# Minibinder variants against an HTH hxlR-type domain-containing protein

Target sequence: MTDDVFLADCRARLGFDLLSNTWNAVVLWALRDGPRRPVELTERIGGISSKVLTETLRRLQFNGLVARQVRADAPSRVEYQLTDLGRTLLAPIGAVGVWAFENGDDVMAAQEASCTPGTPASESPPTR

Starting binder sequence: SEPLSEEERLALIRVAAMLYERGRPNPFLEGGVMLLLFYKIFKEQGDEEDAAYFRRFLQRLRPRLKRVVAREARRLAQ

Folding the sequences together gives this model.
């Protein structure tokens, strides 16, 4: 289940799969201005657990989007930074934000039009 | 002003992350995390109009975000 069957034929899907993971986007953006130690990433993101951060960094590294470095002048310090490939994902992340800015009111209006007055409303989103 | 207090932001991100790591991501809470990310992106870029839009969107969702965060935090404590 490594998705090997899709590697050559699913290039367009790859970007979608990478960006659909919330924590990929959050961590990639947190690395935008240079190398960071895990403790600095926890501070910049705020609230992320060590396990989710570590898992996300490993996944981003596996996909060639970040690189892990051990500093020679401080051997106990590990830093992560975007690769050139990883940096190419920052623009798509921003483009999703632009779309949301331009279209969010229309989406909310459609959601409000779907509400029936007097029907008990669950405030749960349609997803879990 | 900031769309959520520091305490509210940290709790949102923490609970969303905890649910994710247990294999039960909550899409509403993760949507809130993404809205915070977009706010930060536009704020940093000096796009005040775009940042203000996401601030207002988060402020509108704030009561629901707080309720869902509190509910899921209680469930995680069990």
């Amino acid at each position: 289940m490594t998705d090997d069957v899709f590697l050559a034929d699913c290039r367009a899907r790859l970007g979608f799969d990478l960006l659909s993971n919330t924590w990929n986007a959050v961590v990639l953006w947190a690395l935008r201005d240079g190398p960071r130690r895990p403790v600095e990433l926890t501070e910049r993101i705020g609230g992320i657990s060590s396990k989710v951060l570590t898992e996300t960094l490993r996944r981003l590294q596996f996909n060639g989007l970040v690189a892990r470095q051990v500093r020679a002048d401080a051997p106990s310090r590990v830093e992560y930074q975007l690769t050139d490939l990883g940096r190419t994902l920052l623009a798509p992340i921003g483009a999703v934000g632009v779309w949301a800015f331009e279209n969010g009111d229309d989406v909310m209006a459609a959601q409000e039009a779907s509400c029936t007055p007097g029907t008990p409303a669950s405030e749960s989103p349609p997803t879990r | 002003s900031e769309p959520l207090s520091e305490e509210e932001r940290l709790a949102l991100i923490r609970v969303a992350a905890m649910l994710y790591e247990r294999g039960r991501p909550n899409p509403f809470l993760e949507g809130g995390v993404m809205l915070l990310l977009f706010y930060k992106i536009f704020k940093e870029q000096g796009d005040e109009e775009d940042a203000a839009y996401f601030r207002r969107f988060l402020q509108r969702l704030r009561p629901r975000l707080k309720r869902v965060v509190a509910r899921e935090a209680r469930r995680l404590a069990q």

All structures and binding outcomes here are computed predictions, not experimental measurements.

## Helix 1 at target W23 and the nearby loop, and helix 3

L10R+A17S, in binder helix 1, is predicted to bind far more tightly than the starting design. R10 rests against target G46, as the leucine does. Where A17 touches only target W23, S17 also reaches I48 and V52 and hydrogen bonds to the backbone of S49. A small hydroxyl satisfying the loop backbone plausibly explains the gain, although neither mutation is tested alone. Both are carried forward into the parent sequence, the best design so far, on which each new variant is built.

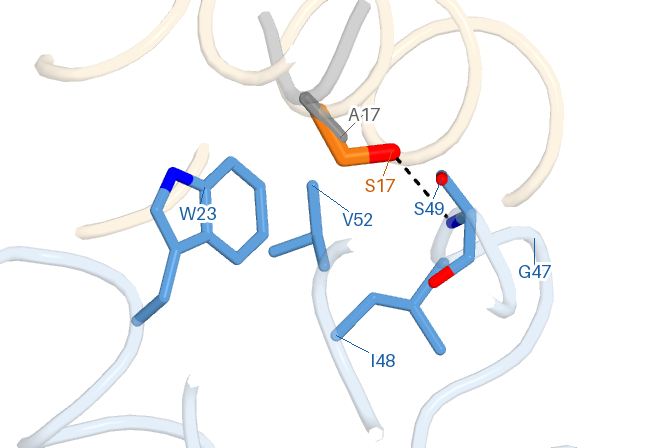
Binder mutation A17S, with the old side chain in gray, the new one in orange, and target W23, G47, I48, S49 and V52 in blue. Each close-up shows one of several predicted models, with close polar atoms joined by dashes; the text goes by what most predictions agree on, which may be fewer bonds.

E72F ranks about the same as the parent sequence and is not kept. Neither glutamate nor phenylalanine makes a lasting contact with the target from this position late in helix 3, so the ring appears to have nothing to bury itself against.

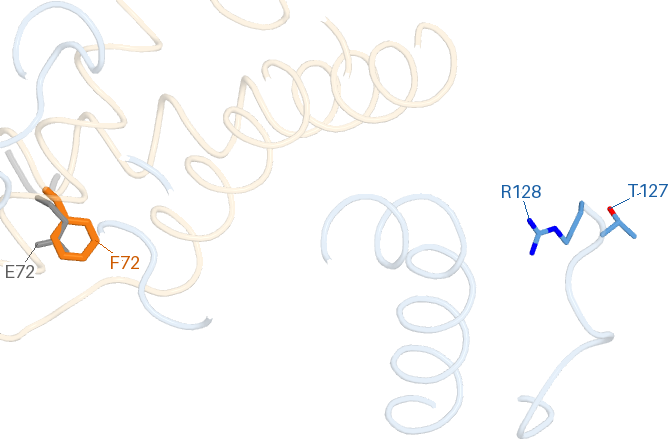
Binder mutation E72F, shown with target T127 and R128.

Y20S, in helix 1, is predicted to bind much more weakly and is dropped. The tyrosine hydrogen bonds to target N21 and lies against W23 and V52. Serine touches and hydrogen bonds to target W23 but loses the other partners. The binder also shifts, and its R9 loses a hydrogen bond to the backbone of target I45. Serine is probably too short to span this site.

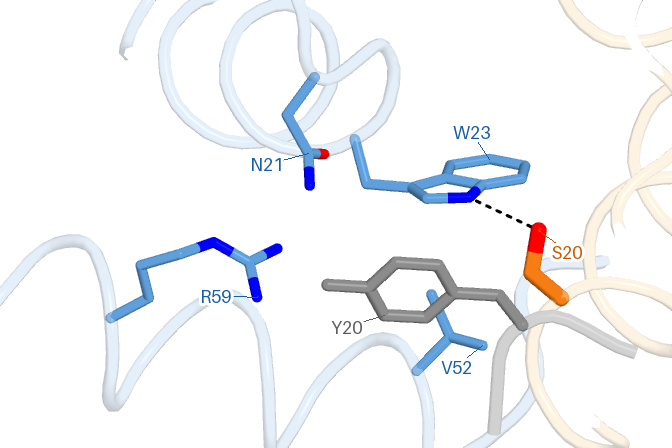
Binder mutation Y20S among target N21, W23, V52 and R59.

F54K+V68Y, both in helix 3, leaves the ranking essentially unchanged, and the parent sequence stays. F54 covers target G97, A100 and F101, whereas K54 meets only F101; position 68 has no stable target contact in either form. Binder D50 loses target F101, but binder L35 gains it, Y53 hydrogen bonds to its backbone, and F38 reaches target I93. These adjustments may offset the missing ring.

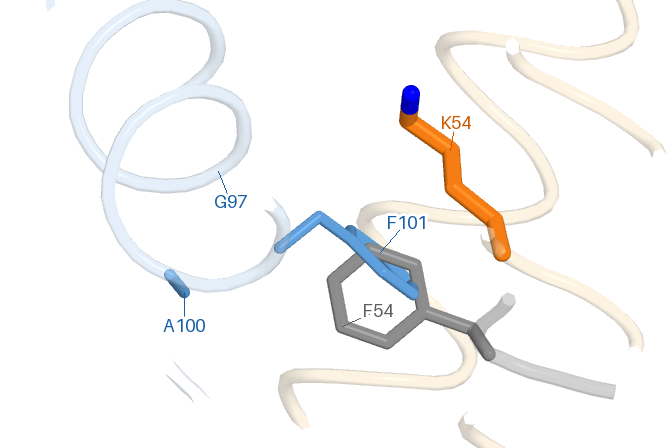
Binder mutation F54K beside target G97, A100 and F101.

I13N+E72H ranks far lower and is discarded. In the parent sequence, I13 of helix 1 nestles between target W23 and the stretch from I45 to I48. The variant cannot be placed reliably on the target, so its contacts are unknown. Since position 72 accepts phenylalanine, the likelier cause is the polar asparagine in a largely nonpolar site.

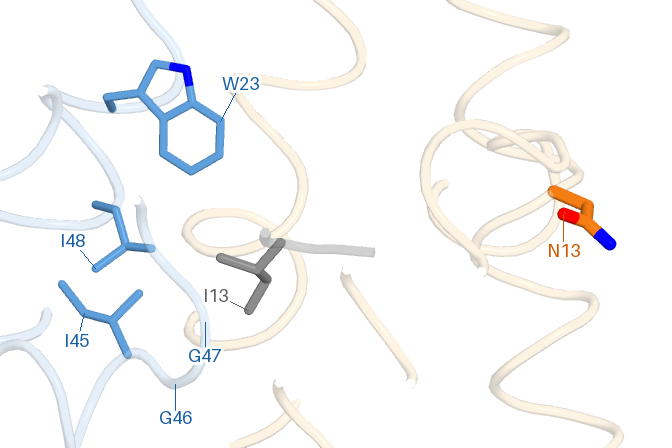
Binder mutation I13N, overlaid on the pose of the parent sequence, with target W23 and I45 to I48.

V68N+R71Q is also predicted to bind far more weakly and is not retained. Neither helix 3 residue holds a steady target contact in the parent sequence, and the variant yields no dependable pose, so contacts do not explain the drop. Asparagine is a poor helix former and might destabilize the binder, or the arginine may matter indirectly.

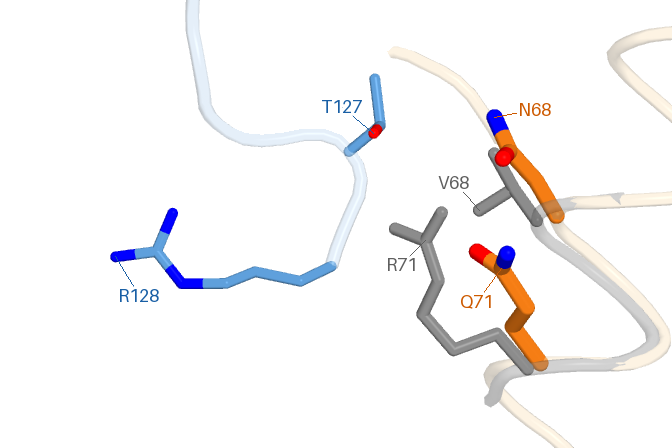
Binder mutations V68N+R71Q, overlaid on the pose of the parent sequence, with target T127 and R128.

With A16L+R71L, the design ranks much lower, and both mutations are set aside. In helix 1, L16 touches target W23 just as alanine does, while position 71 remains without a regular partner. However, binder E30 loses its hydrogen bonds to target T22 and W23, along with its packing against T22. The bulkier L16 may disturb this site, but R71 is replaced in the previous variant too, so its loss could equally be responsible.

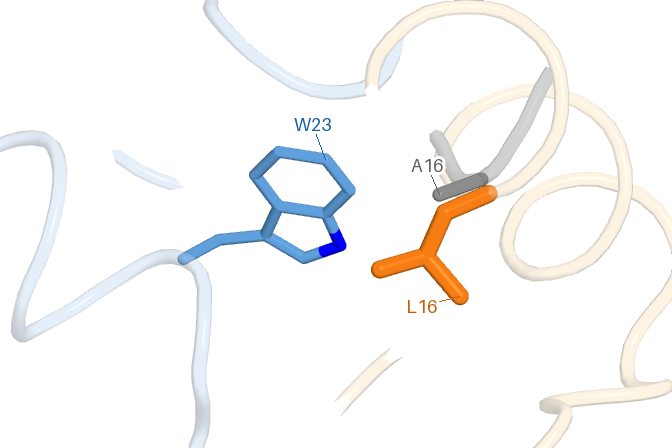
Binder mutation A16L next to target W23.

## Helices 2 and 3 at target W29 and I93 to F101

F38M+Y53F is predicted to bind much more weakly than the parent sequence and goes no further. In helix 2, M38 keeps the phenylalanine's contact with target G97 but trades V96 for I93. In helix 3, F53 keeps the tyrosine's contact with target F101 and adds A100. A flat ring at binder position 38 may cover the shallow surface at the glycine better than a flexible chain, though these modest changes do not clearly explain so large a drop or single out either mutation.

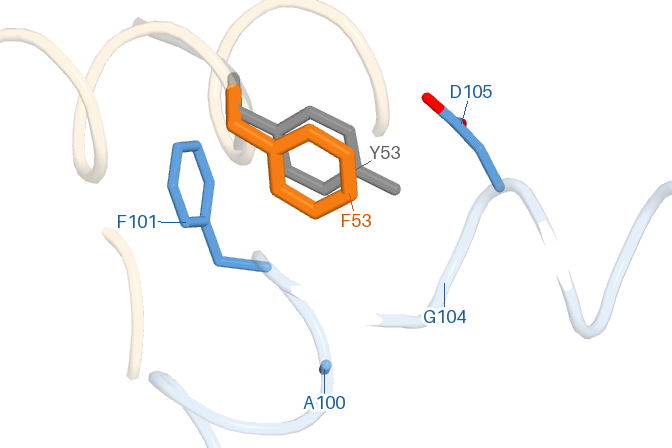
Binder mutation Y53F with target A100, F101, G104 and D105.

K40D+I41M, in helix 2, ranks higher and becomes the parent sequence. I41 touches only target W29, while the longer methionine bridges W29 and I93. Position 40 stays peripheral, grazing target R44 as lysine and W29 as aspartate. Binder F38 gains target I93 and binder E44 gains target W29, while binder R9 loses its hydrogen bond to target I45 and binder I13 loses target G46. The benefit could come from fuller nonpolar packing, from replacing a positive charge near target R32 and R44, or from both.

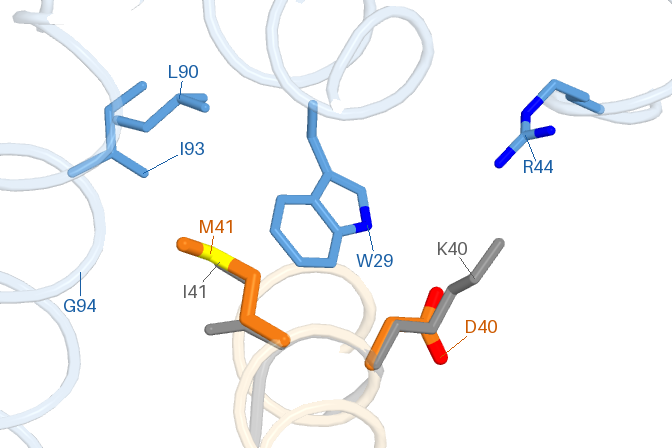
Binder mutations K40D+I41M with target W29, R44, L90, I93 and G94.

## The target's glycine loop and the surface around T22

R10H+P27Y makes no appreciable difference to the ranking and is not adopted. H10 retains the arginine's contact with target G46, and also touches G47 and hydrogen bonds to its backbone. Position 27, in helix 2, has no persistent target contact before or after, and binder E30 gains packing against target W23. The extra hydrogen bond may be worth little because water can serve an exposed loop about as well.

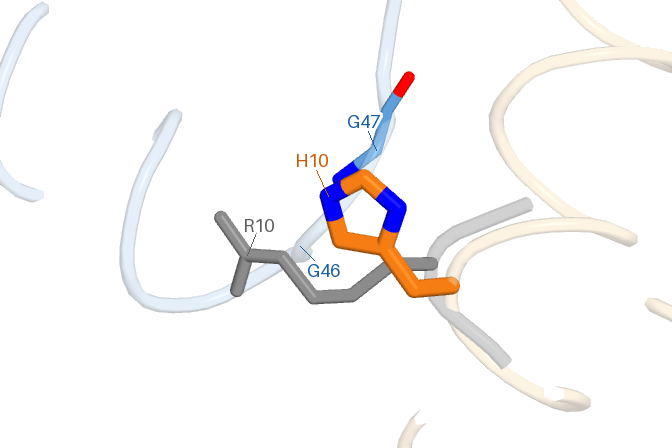
Binder mutation R10H beside target G46 and G47.

I13M is predicted to bind about as tightly as the parent sequence, which keeps its isoleucine. Methionine preserves the contacts with target W23, I45, G47 and I48 and adds G46, while binder E30 again settles against target W23. One medium-sized nonpolar side chain seems to serve here as well as another.

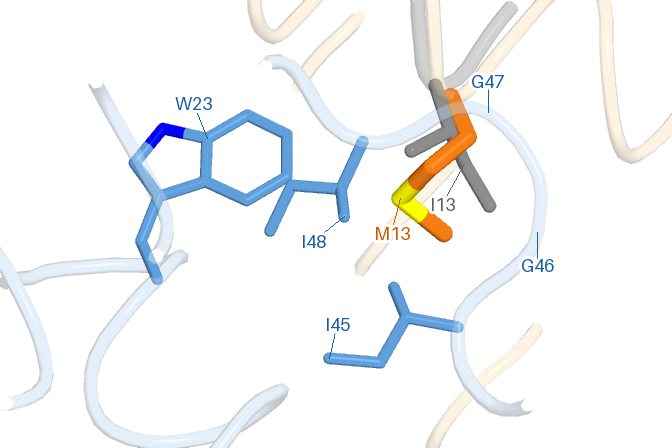
Binder mutation I13M with target W23 and I45 to I48.

S17T+E30Y ranks far lower and is rejected. No trustworthy pose emerges, so only the old contacts offer clues: S17 hydrogen bonds to the backbone of target S49, and E30, in helix 2, to target T22 and W23. Threonine's extra methyl may crowd a snug site, and tyrosine is unlikely to reproduce the hydrogen bonding of a carboxylate. Either mutation could account for the result.

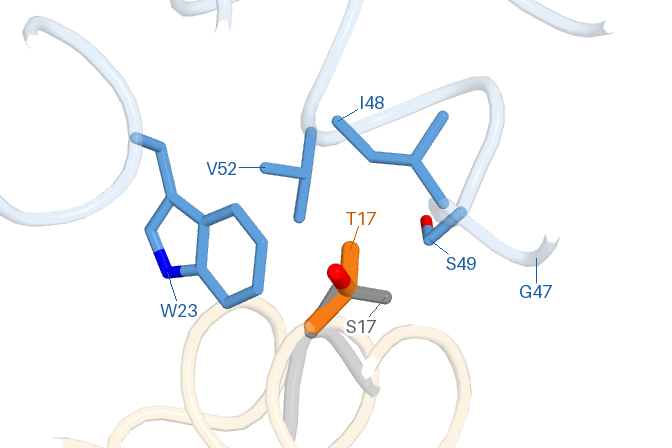
Binder mutation S17T, overlaid on the pose of the parent sequence, with target W23, G47, I48, S49 and V52.

For I13Y, the ranking holds roughly level, and isoleucine again stays. Tyrosine gives up target W23 and I48 and lies along I45, G46 and G47, while the backbone of binder R14 gains a hydrogen bond to that of target G47. Taken with the methionine and asparagine variants, this suggests that position 13 needs nonpolar bulk more than an exact shape.

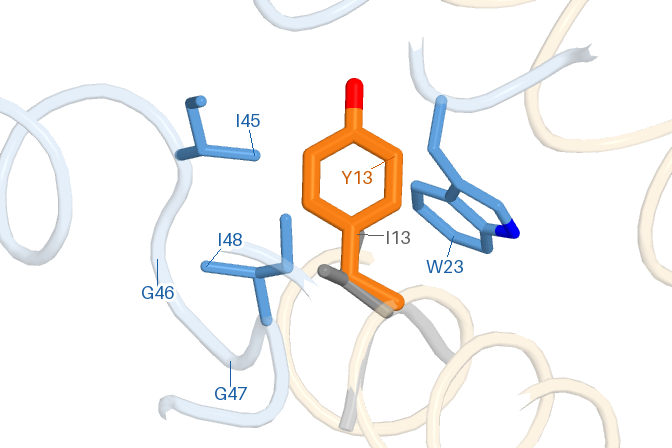
Binder mutation I13Y with target W23 and I45 to I48.

R14F+M34Y ranks alongside the parent sequence and is not carried forward. In helix 1, phenylalanine meets target G47 as arginine does. In helix 2, Y34 keeps the methionine's contacts with target T22 and A25 and adds a hydrogen bond to the backbone of L19. Both positions appear to accept another large side chain that preserves the packing.

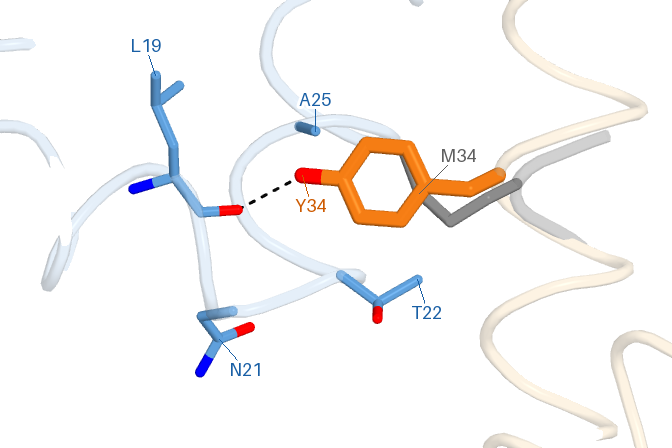
Binder mutation M34Y among target L19, N21, T22 and A25.

## Charged positions near target R32 and F101

E44Y+R60E has little effect on predicted binding, so the parent sequence stands. E44, in helix 2, lies against target W29 and R32 and forms a salt bridge with the arginine. Tyrosine keeps the packing and exchanges the salt bridge for a hydrogen bond to target D33, possibly an even trade. Position 60, in helix 3, does not consistently engage the target with either charge.

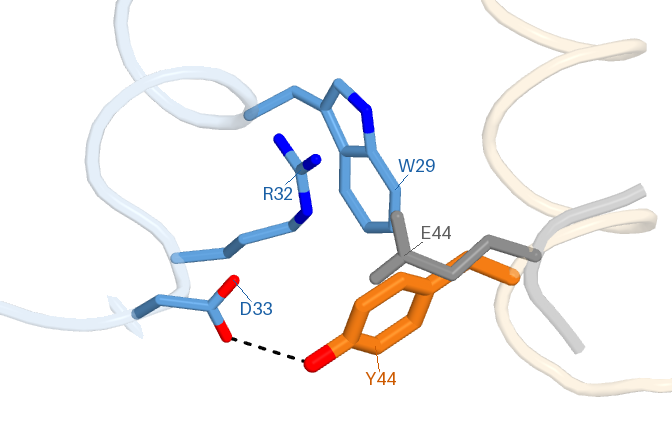
Binder mutation E44Y with target W29, R32 and D33.

D50K, in helix 3, is predicted to bind more tightly and is kept. Aspartate touches only target F101, whereas lysine extends across V98 and F101. Binder Y53 gains a hydrogen bond to target D105, and binder F38 loses target I93. Lysine's long hydrocarbon stem probably suits this nonpolar patch better than a short carboxylate, and its charge may complement the acidic target residues nearby.

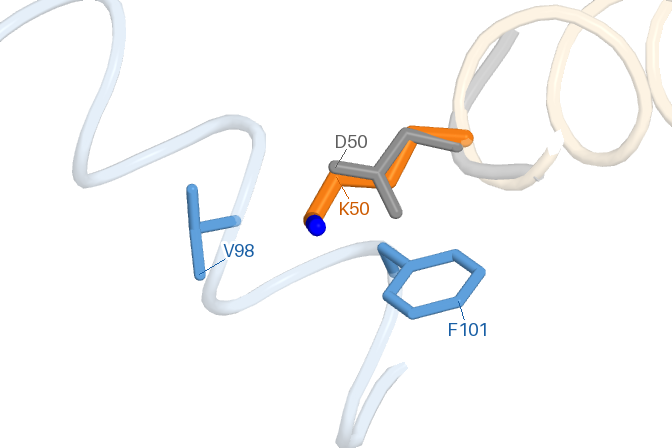
Binder mutation D50K beside target V98 and F101.

## The interface as a whole

The best design carries L10R+A17S+K40D+I41M+D50K. It ranks far higher than the starting design, and its interface is predicted with confidence.

Final binder sequence: SEPLSEEERRALIRVASMLYERGRPNPFLEGGVMLLLFYDMFKEQGDEEKAAYFRRFLQRLRPRLKRVVAREARRLAQ

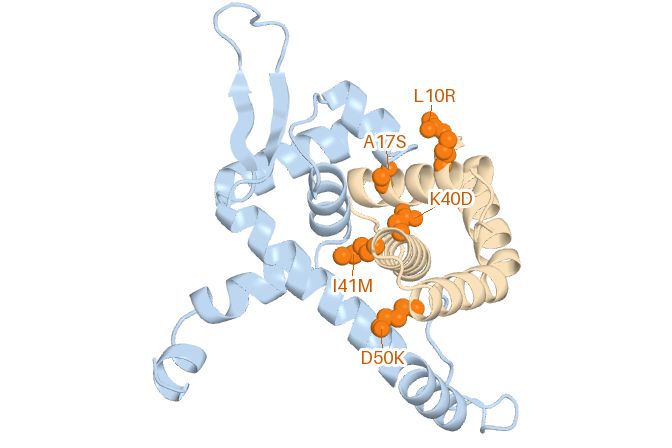
The whole final complex, with the target in pale blue, the binder in pale orange, and side chains that differ from the start as orange spheres.

On binder helix 1, the predictions favor a close fit around target W23 and the neighboring loop: nonpolar bulk at position 13, alanine at 16, a serine at 17 that reaches the target backbone, and tyrosine at 20 to span target N21 and V52.

On helix 2, they favor E30 as a hydrogen bond partner for target T22 and W23, followed by a nonpolar face of V33, M34, L37, F38, M41 and F42, with aspartate at the edge at position 40. On helix 3, they favor lysine over aspartate at 50, with Y53 against target F101 and D105. Binder positions 10, 14, 34, 44 and 54 tolerate the alternatives tried, and an added hydrogen bond does not by itself ensure a higher rank.

The clearest thing to avoid is shrinking binder Y20 to serine. The predictions also argue against a small polar residue at 13, more bulk at 16 or 17, asparagine at 68, and replacing E30, F38, Y53 or R71, although each of these cautions rests on paired mutations whose separate effects are unknown.